Mutational refinement of an antibody Fv against a DUF2267 protein

The target is a DUF2267 domain-containing protein from the Rhizobium/Agrobacterium group. The modelled site spans a central loop, parts of nearby helices and the C-terminal tail, a surface rich in acidic residues with hydrophobic side chains among them.

The target sequence is: MTVPQEFTQASRDFEAVLVDVRDKAMVSTTHRAFTTLEAVLRVFRRRLTAEQGLAFAGLLNVGLRALFVKDWNINEPVADFGTMEQMQAEVMALRHNHNLSPNTAIQDVVAALRSHIDERALLAFLKSVSPEAMYFWGFKGEVE

The starting Fv sequences are: VH: QVQLVQSGAEVKKPGSSVKVSCKASGYTFTLYYMHWVRQAPGQGLEWMGWINPQRGSTQYNEKFKGRVTITADKSTSTAYMELSSLRSEDTAVYYCARLDQPSGYWGQGTTVTVSS VL: DIQMTQSPSSLSASVGDRVTITCKASQNILDFLAWYQQKPGKAPKSLISSADILQSGVPSRFSGSGSGTDFTLTISSLQPEDFATYFCQQSYSLPRTFGQGTKVEIK

Computed backbone of the complex, before any changes:
């Protein structure tokens, strides 16, 4: 009996995400890519209910799913999406003020992640959340 | 056929308050922020604030903070903007608007005139 | 606050002319820029969102371009119904801010 490939390849699949994030965000190392990725995922997670967050996690590969749910306090109030400037400031605060791509980190990470997520499934999920969720991921179409 | 229909024109005295309504139809009211924007005669557009109708959370332009209150009633799909301590400089057309992507829709405007 | 500066403040052009209006942001706003048309006594009407996305029902002679700080609205062949004032608006930050407007007059 073989272990499913998504689990046996989990580390390789996650490293492929980190390489893409590194290249898109123009950071020097995959370690810096990791902290950028983690920050962007946490900023997005703050805007989701626990139910929405679990549905989103189901779209992710094993490594991304584990990172997305890590240290999640589901009792924190759900935040408004607000503005891109506000969310980018949250990313910078979570990265301990390493200013490698100060106002594009969200765009860069989501652009990388979209090549590692079923695009149709991601869009369907985002439409179920809000127009701001679609916009966070760079989708500019109508929700309804 | 997104439609934003505002309450009628108002004439007010300095020091009083005005409350403008904006009834939305043709879309899911709670999915989009409702913005309030004003335009003084012959002047440009000035953002006053927004509300997330789903959560009731608001953000205001600091210029108006303390004088403006934006509310929404989900059951009637209606947003409200109240401006207090009116001054002659507050004479303007007040718009509700859905300014967030993908497209912007504007109410017809409500003229508020503040005069002694 | 992010300042939005339009150029020119007004222009006159003939039917059929190519018209270009520019908008400059005081800081990088990525592509978070909208264009509106406002006719006298009317509410603004959305033309362009996200710098270059033409809104439903807007004629294809309108187009937008740019990113970062410098943005352009182009009317490829001016029509009589395009007499209006045009505003840009940034949606990157709060407060939302608008350009001062460009009045287009048809000769």
């Amino acid at each position: 009996m073989t272990v499913p490939q998504e689990f046996t390849q989990a580390s390789r699949d996650f490293e492929a995400v980190l390489v893409d994030v590194r290249d898109k965000a123009m950071v020097s190392t995959t370690h810096r890519a990791f902290t950028t990725l983690e920050a962007v995922l946490r900023v997005f997670r703050r805007r989701l209910t626990a139910e929405q967050g679990l549905a989103f996690a189901g779209l992710l590969n094993v490594g991304l799913r584990a990172l997305f749910v890590k240290d999640w306090n589901i009792n924190e109030p759900v935040a408004d999406f607000g503005t891109m400037e506000q969310m980018q400031a949250e990313v910078m605060a979570l990265r301990h003020n390493h200013n490698l791509s100060p106002n594009t980190a969200i765009q860069d990470v989501v652009a990388a992640l979209r090549s590692h997520i079923d695009e149709r499934a991601l869009l369907a999920f985002l439409k179920s959340v809000s127009p701001e969720a679609m916009y966070f991921w760079g989708f500019k179409g109508e929700v309804e | 056929q997104v439609q934003l229909v505002q309450s009628g024109a108002e004439v007010k005295k300095p020091g009083s308050s005005v409350k403008v309504s904006c009834k939305a139809s043709g879309y899911t009211f709670t999915l989009y922020y409702m913005h309030w924007v004003r335009q003084a005669p012959g002047q440009g557009l000035e953002w006053m604030g927004w509300i997330n109708p789903q959560r009731g959370s608001t953000q205001y332009n600091e210029k108006f903070k303390g004088r403006v209150t934006i509310t929404a009633d989900k059951s009637t799909s209606t947003a409200y903007m109240e401006l207090s301590s009116l001054r002659s400089e507050d004479t303007a057309v007040y718009y509700c608007a859905r300014l967030d992507q993908p497209s912007g829709y504007w109410g017809q405007g409500t003229t508020v005139t503040v005069s002694s | 606050d992010i300042q939005m500066t339009q150029s020119p403040s007004s222009l006159s052009a003939s039917v059929g002319d190519r018209v270009t209006i520019t908008c400059k942001a005081s800081q990088n706003i990525l592509d978070f820029l909208a264009w509106y048309q406002q006719k006298p006594g009317k509410a603004p009407k959305s033309l362009i969102s996200s710098a270059d996305i033409l809104q439903s029902g807007v004629p294809s002679r309108f187009s937008g371009s740019g990113s970062g700080t410098d943005f352009t609205l182009t009317i490829s062949s001016l029509q009589p119904e395009d007499f209006a004032t045009y505003f840009c608006q940034q949606s990157y930050s709060l407060p939302r801010t608008f350009g001062q407007g460009t009045k287009v007059e048809i000769k």

Residues are numbered sequentially along each chain, and antibody positions are marked VH or VL. All structures and effects on binding are computed rather than measured, each outcome reflecting how a structure prediction model rates the interface. Each round mutates the running best, initially the starting Fv, and is compared with it.

Round 1 tests VH R55Y + VL S50D, which ranks far lower. Originally, VH Arg55 in CDR-H2 lies against target Val78, hydrogen bonds to its backbone and forms a salt bridge with target Asp80, while VL Ser50 in CDR-L2 touches target Lys140. The variant cannot be placed reliably on the target. Losing the positive charge beside Asp80 is a plausible cause, although the two mutations are not separated here.

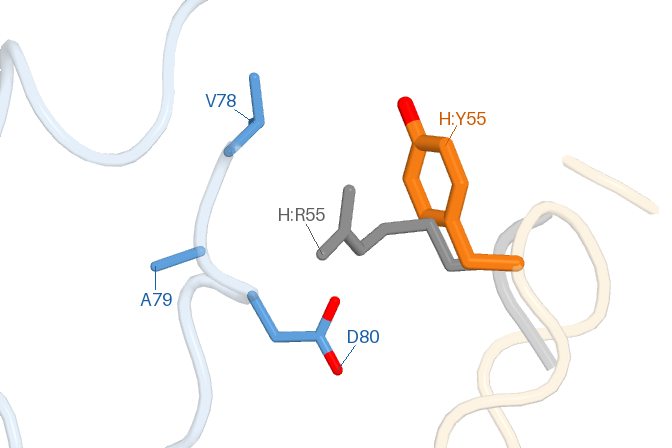
VH R55Y laid onto the earlier pose near target Val78, Ala79 and Asp80, with the old side chain gray, the new one orange and target residues blue. Each close-up shows one of several predicted models, with close polar atoms joined by dashes; the text counts only contacts that most of the models share.

In round 2, VH Y32K underperforms in silico. Both tyrosine and lysine at this CDR-H1 position rest against target Pro131, while the neighboring VH Tyr33 shifts its hydrogen bond from the backbone of target Gly82 to that of Phe81. Aromatic rings stack well on proline, and a flexible lysine probably makes a poorer partner.

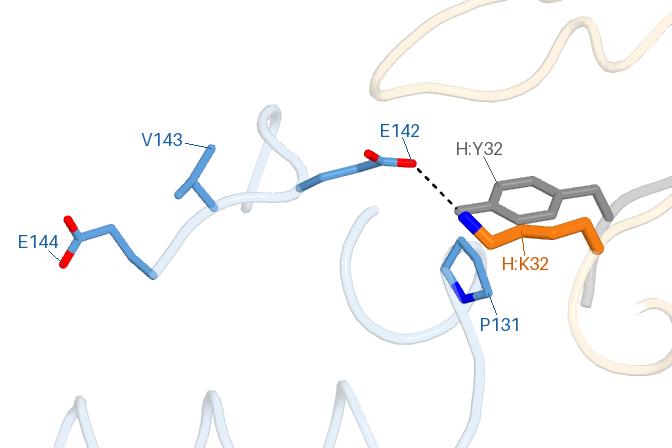
VH Y32K with target Pro131 and Glu142 to Glu144.

Round 3 introduces VH Q101I + P102R in CDR-H3, and the pair is computed to be unfavorable. VH Ile101 keeps the glutamine's contact with target Tyr135. VH Arg102 lies against target Lys140 and Gly141, whereas the proline meets Gly141 and Glu142. Placing arginine beside lysine may cause repulsion, but the loss of the polar glutamine could also contribute.

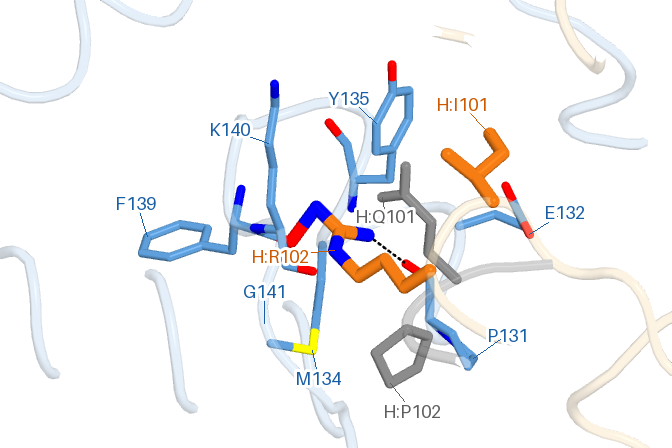
VH Q101I + P102R with target residues including Tyr135, Lys140 and Gly141.

The combination in round 4, VH S57G + VL S93D, is predicted to be strongly deleterious. In the running best, VH Ser57 hydrogen bonds to target Asp80, and VL Ser93 in CDR-L3 to target Glu85. No dependable pose emerges for the variant. Aspartate would put a negative charge next to Glu85 and glycine could loosen CDR-H2, so either may be responsible.

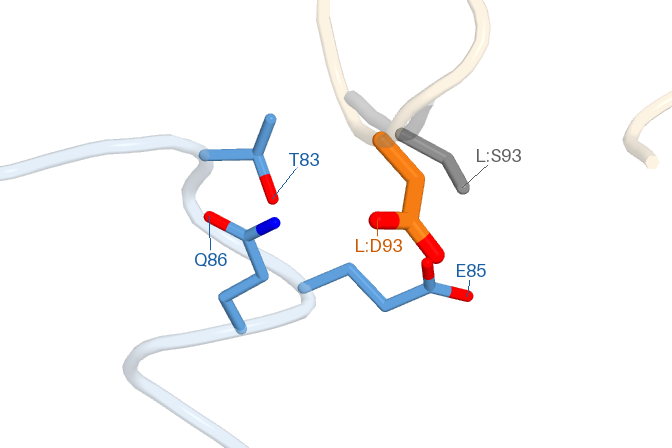
VL S93D laid onto the earlier pose near target Thr83, Glu85 and Gln86.

Round 5 makes the single mutation VH R55V, which is far inferior by the score. The binding geometry again becomes uncertain. Short, uncharged valine can supply neither the arginine's salt bridge to target Asp80 nor its side-chain hydrogen bonding. Together with round 1, this suggests that a long, positively charged donor suits this edge of the loop.

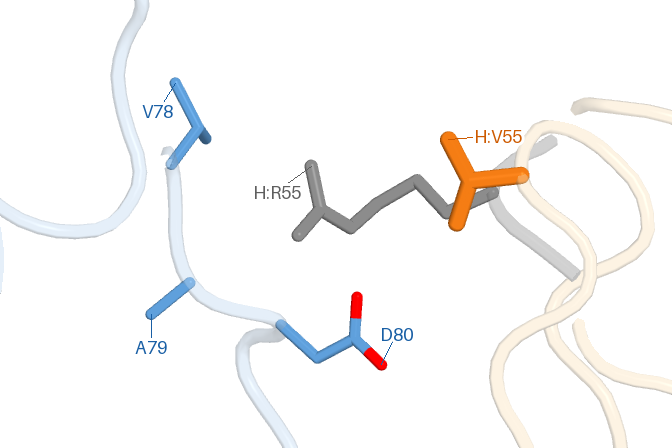
VH R55V laid onto the earlier pose near target Val78, Ala79 and Asp80.

In round 6, VH D100S + VL F32Y ranks higher and replaces the starting Fv as the running best. VH Asp100 has no stable target contact, whereas the serine grazes target Glu132. The ring at VL position 32, in CDR-L1, stays against target Met84. Elsewhere, VH Tyr33 gains a hydrogen bond to the backbone of target Phe81, and the VL Tyr92 backbone gains one to target Thr83. VH Arg55 switches its backbone partner from target Val78 to Ala79, and VL Leu30 leaves target Gln107. Removing a negative charge near Glu132 may relieve repulsion, though the gain can be assigned only to the pair.

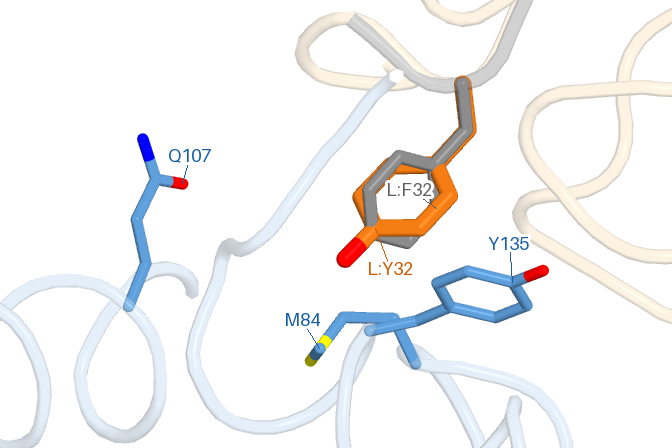
VL F32Y with target Met84, Gln107 and Tyr135.

Round 7 tests VL L30I + L94F, which ranks lower. VL Leu30 sits against target Thr104, while the isoleucine only brushes Asn103, Thr104 and Gln107. VL Phe94 keeps the leucine's contact with target Thr83 and extends to Gln86, but VH Trp50 loses its own contact with Thr83. The larger ring may crowd the tryptophan, or the looser fit of the isoleucine may be the cost.

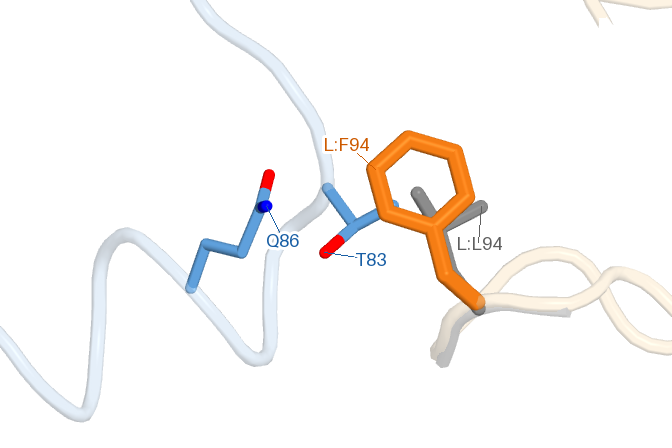
VL L94F with target Thr83 and Gln86.

VH P102Y + Y105R, in round 8, is predicted to be neutral and is not retained. VH Pro102 now only skims target Gly141, whereas the tyrosine lies against Tyr135, Lys140 and Gly141. VH Arg105 just reaches target Glu142 from a position previously without steady contact. VH Ser100 gains a hydrogen bond to target Tyr135, and VL Leu30 meets target Asn103. However, target Lys140 loses its salt bridge with VL Asp31 and its contact with VL Ser50, so the gains and losses may cancel.

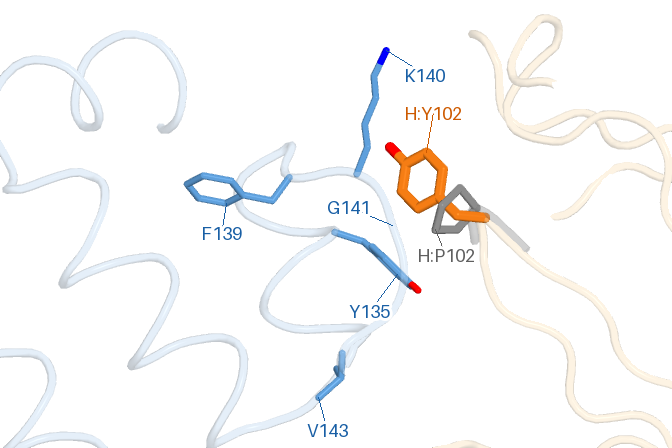
VH P102Y with target residues including Tyr135, Lys140 and Gly141.

Round 9 introduces VH N52E, which is computed to be highly unfavorable. VH Asn52 in CDR-H2 both touches and hydrogen bonds to target Asp80. With glutamate, the Fv adopts a different pose, and the new side chain lies against target Ala111. Replacing a hydrogen bond donor with a carboxylate probably repels Asp80 enough to disfavor the original arrangement.

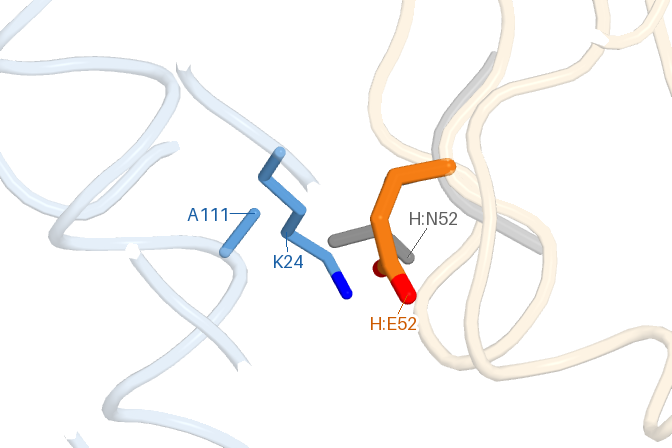
VH N52E with target Lys24 and Ala111, the old binder laid onto the new pose.

In round 10, VL Y92R underperforms severely in silico. VL Tyr92 in CDR-L3 lies across target Met84 and Glu85, and its backbone hydrogen bonds to Thr83 and to the Glu85 backbone. The arginine variant yields no trustworthy pose. Although a positive charge might seem suited to Glu85, the ring probably matters more, by covering Met84 and positioning the backbone.

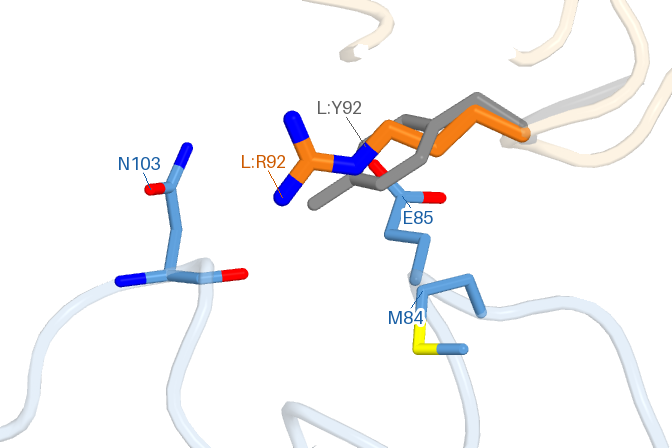
VL Y92R laid onto the earlier pose near target Met84, Glu85 and Asn103.

Round 11 tests VH P102V, which is superior by the score and is carried forward. The proline's marginal contact with target Gly141 gives way to valine packing against Tyr135 and Lys140. A compact hydrophobic group appears to suit the aromatic ring and the aliphatic stem of the lysine. In contrast to round 8, the VL contacts with target Lys140 survive.

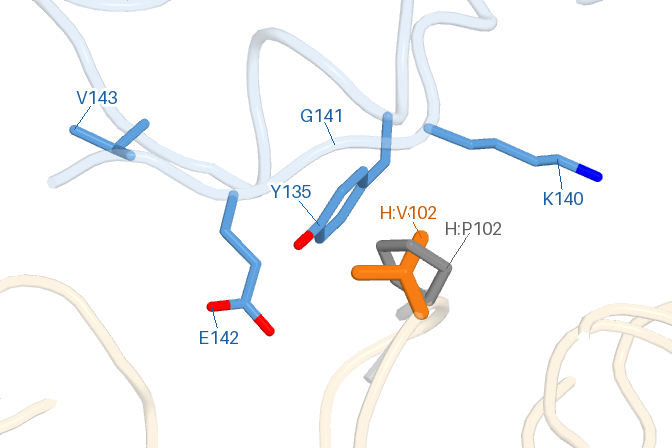
VH P102V with target Tyr135 and Lys140 to Val143.

The pair in round 12, VH S57V + VL L94N, is predicted to be beneficial and joins the running best. VH Val57 trades the serine's hydrogen bond to target Asp80 for packing on the same residue, and VL Asn94 preserves the leucine's contact with target Thr83. VH Tyr33 now touches and hydrogen bonds to target Asp80, and bonds to the backbone of Gly82 in place of Phe81. VL Tyr92 loses its backbone bond to target Thr83. VH Tyr33 may compensate for the missing serine hydroxyl, but neither mutation can be credited alone.

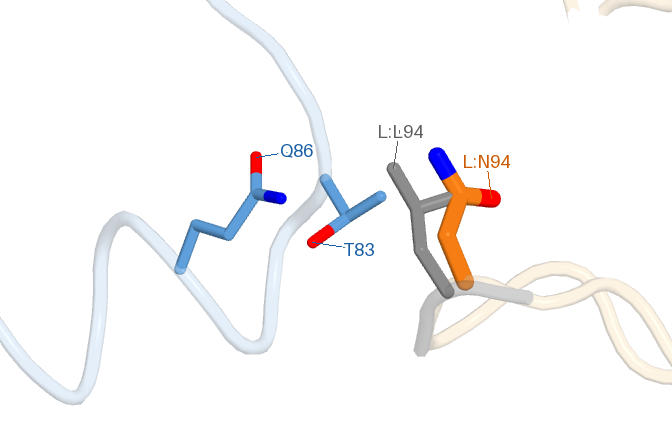
VL L94N with target Thr83 and Gln86.

In round 13, VH N52P ranks about level with the running best and is set aside. Proline still touches target Asp80 but lacks the asparagine's hydrogen bond. VH Tyr33 also releases Asp80 and moves from the backbone of target Gly82 to Phe81, while VH Arg55 gains packing against Asp80. The asparagine's bond thus seems dispensable in this background, which points to charge or length as the problem in round 9.

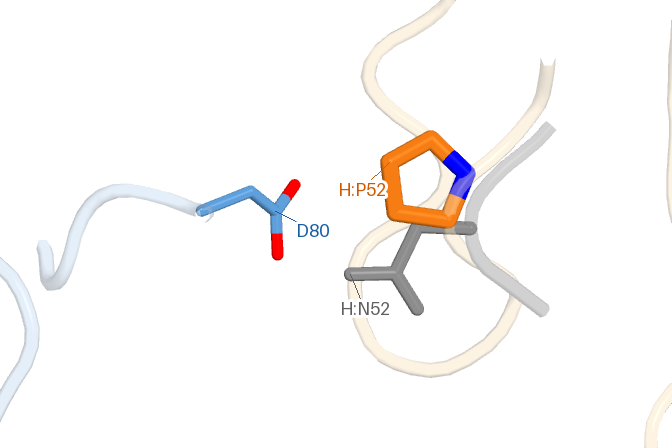
VH N52P with target Asp80.

Round 14 makes VL Y32G, which ranks far lower. The tyrosine rests on target Met84, whereas glycine makes no lasting contact. VL Asp31 gains a hydrogen bond to target Tyr135, but VH Thr28 loses one to target Glu144, and VH Leu31 parts from target Pro131 and Glu144. These losses in the other chain suggest that the ring helps seat the whole Fv.

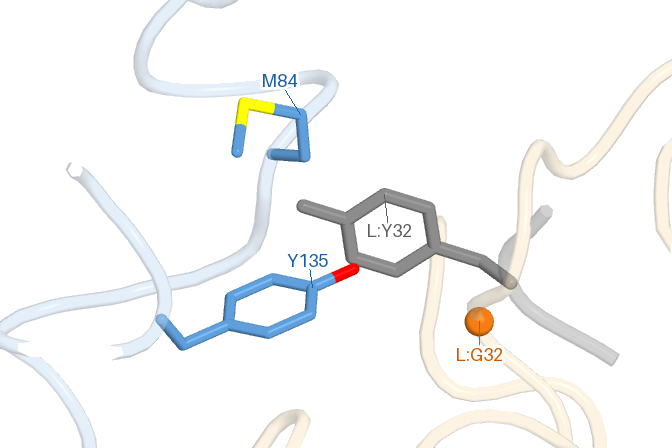
VL Y32G with target Met84 and Tyr135.

VH Y33F + VL Y92A, tested in round 15, is computed to be strongly unfavorable. VH Tyr33 hydrogen bonds to target Asp80 and the Gly82 backbone and touches Glu132. VL Tyr92 covers target Met84, Glu85 and Asn103, and hydrogen bonds to Asn103 and the Glu85 backbone. The mutations remove the hydroxyl from one tyrosine and the ring from the other, and no reliable pose remains. Either loss could explain the result.

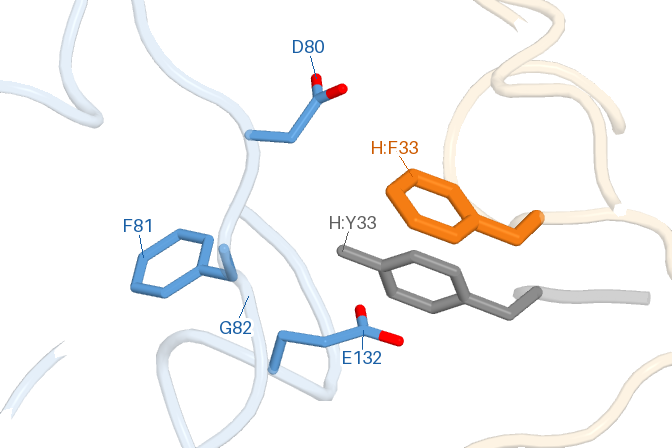
VH Y33F laid onto the earlier pose near target Asp80, Phe81, Gly82 and Glu132.

Round 16 combines VH Y32N + V102T and is inferior by the score. VH Tyr32 rests on target Pro131 and hydrogen bonds to Glu142, while the asparagine scarcely reaches Pro131. VH Thr102 keeps the valine's packing and adds a hydrogen bond to target Tyr135, and VL Gln27 gains one to target Glu85. The VH Thr28 and Leu31 contacts lost in round 14 disappear again. A loosened CDR-H1 would agree with round 2, although the threonine is not tested alone.

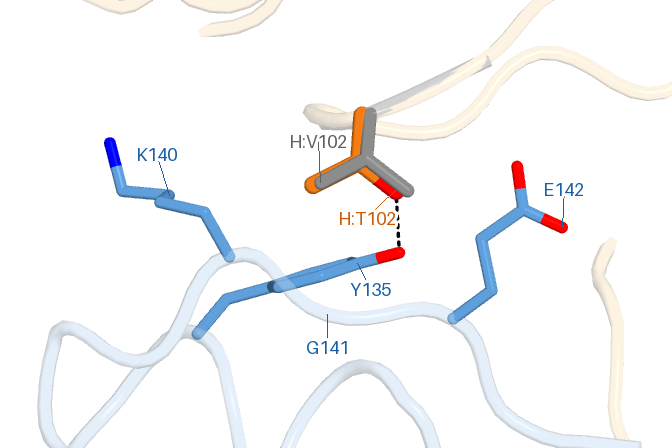
VH V102T with target Tyr135, Lys140, Gly141 and Glu142.

The best design overall is that of round 12, carrying VH S57V + D100S + P102V and VL F32Y + L94N. It ranks far higher than the starting Fv, and its interface is predicted with confidence.

Its sequences are: VH: QVQLVQSGAEVKKPGSSVKVSCKASGYTFTLYYMHWVRQAPGQGLEWMGWINPQRGVTQYNEKFKGRVTITADKSTSTAYMELSSLRSEDTAVYYCARLSQVSGYWGQGTTVTVSS VL: DIQMTQSPSSLSASVGDRVTITCKASQNILDYLAWYQQKPGKAPKSLISSADILQSGVPSRFSGSGSGTDFTLTISSLQPEDFATYFCQQSYSNPRTFGQGTKVEIK

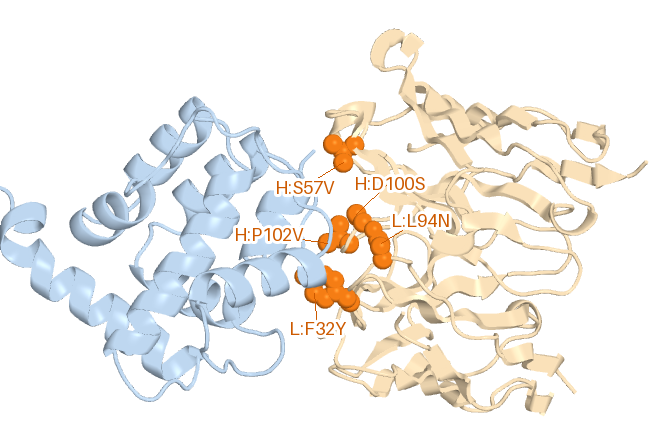
The final complex, with the target pale blue, the binder pale orange and side chains that differ from the start as orange spheres.

Against this target, the predictions favor aromatic side chains at VL 32 and VL 92 around target Met84, and at VH 32 against target Pro131. Along the target loop from Val78 to Thr83, they favor keeping VH Tyr33 and Trp50, though the former is changed only in a pair and the latter is untested. VH 52 accepts a small uncharged residue, asparagine or proline. Arginine is preferred at VH 55, even though it touches only target Val78 in the final model, so its initial salt bridge may not be the whole explanation. At VH 102, the preference is for a compact hydrophobic residue that meets target Tyr135 and Lys140 while sparing the VL Asp31 salt bridge. VH Ser100 with VL Tyr32, and VH Val57 with VL Asn94, are supported as pairs.

The predictions disfavor removing the aromatic anchors and placing a carboxylate opposite target Asp80 or, less certainly, Glu85 and Glu132. Adding positive charge is no general remedy on this acidic surface, since no variant with a new lysine or arginine improves the computed binding.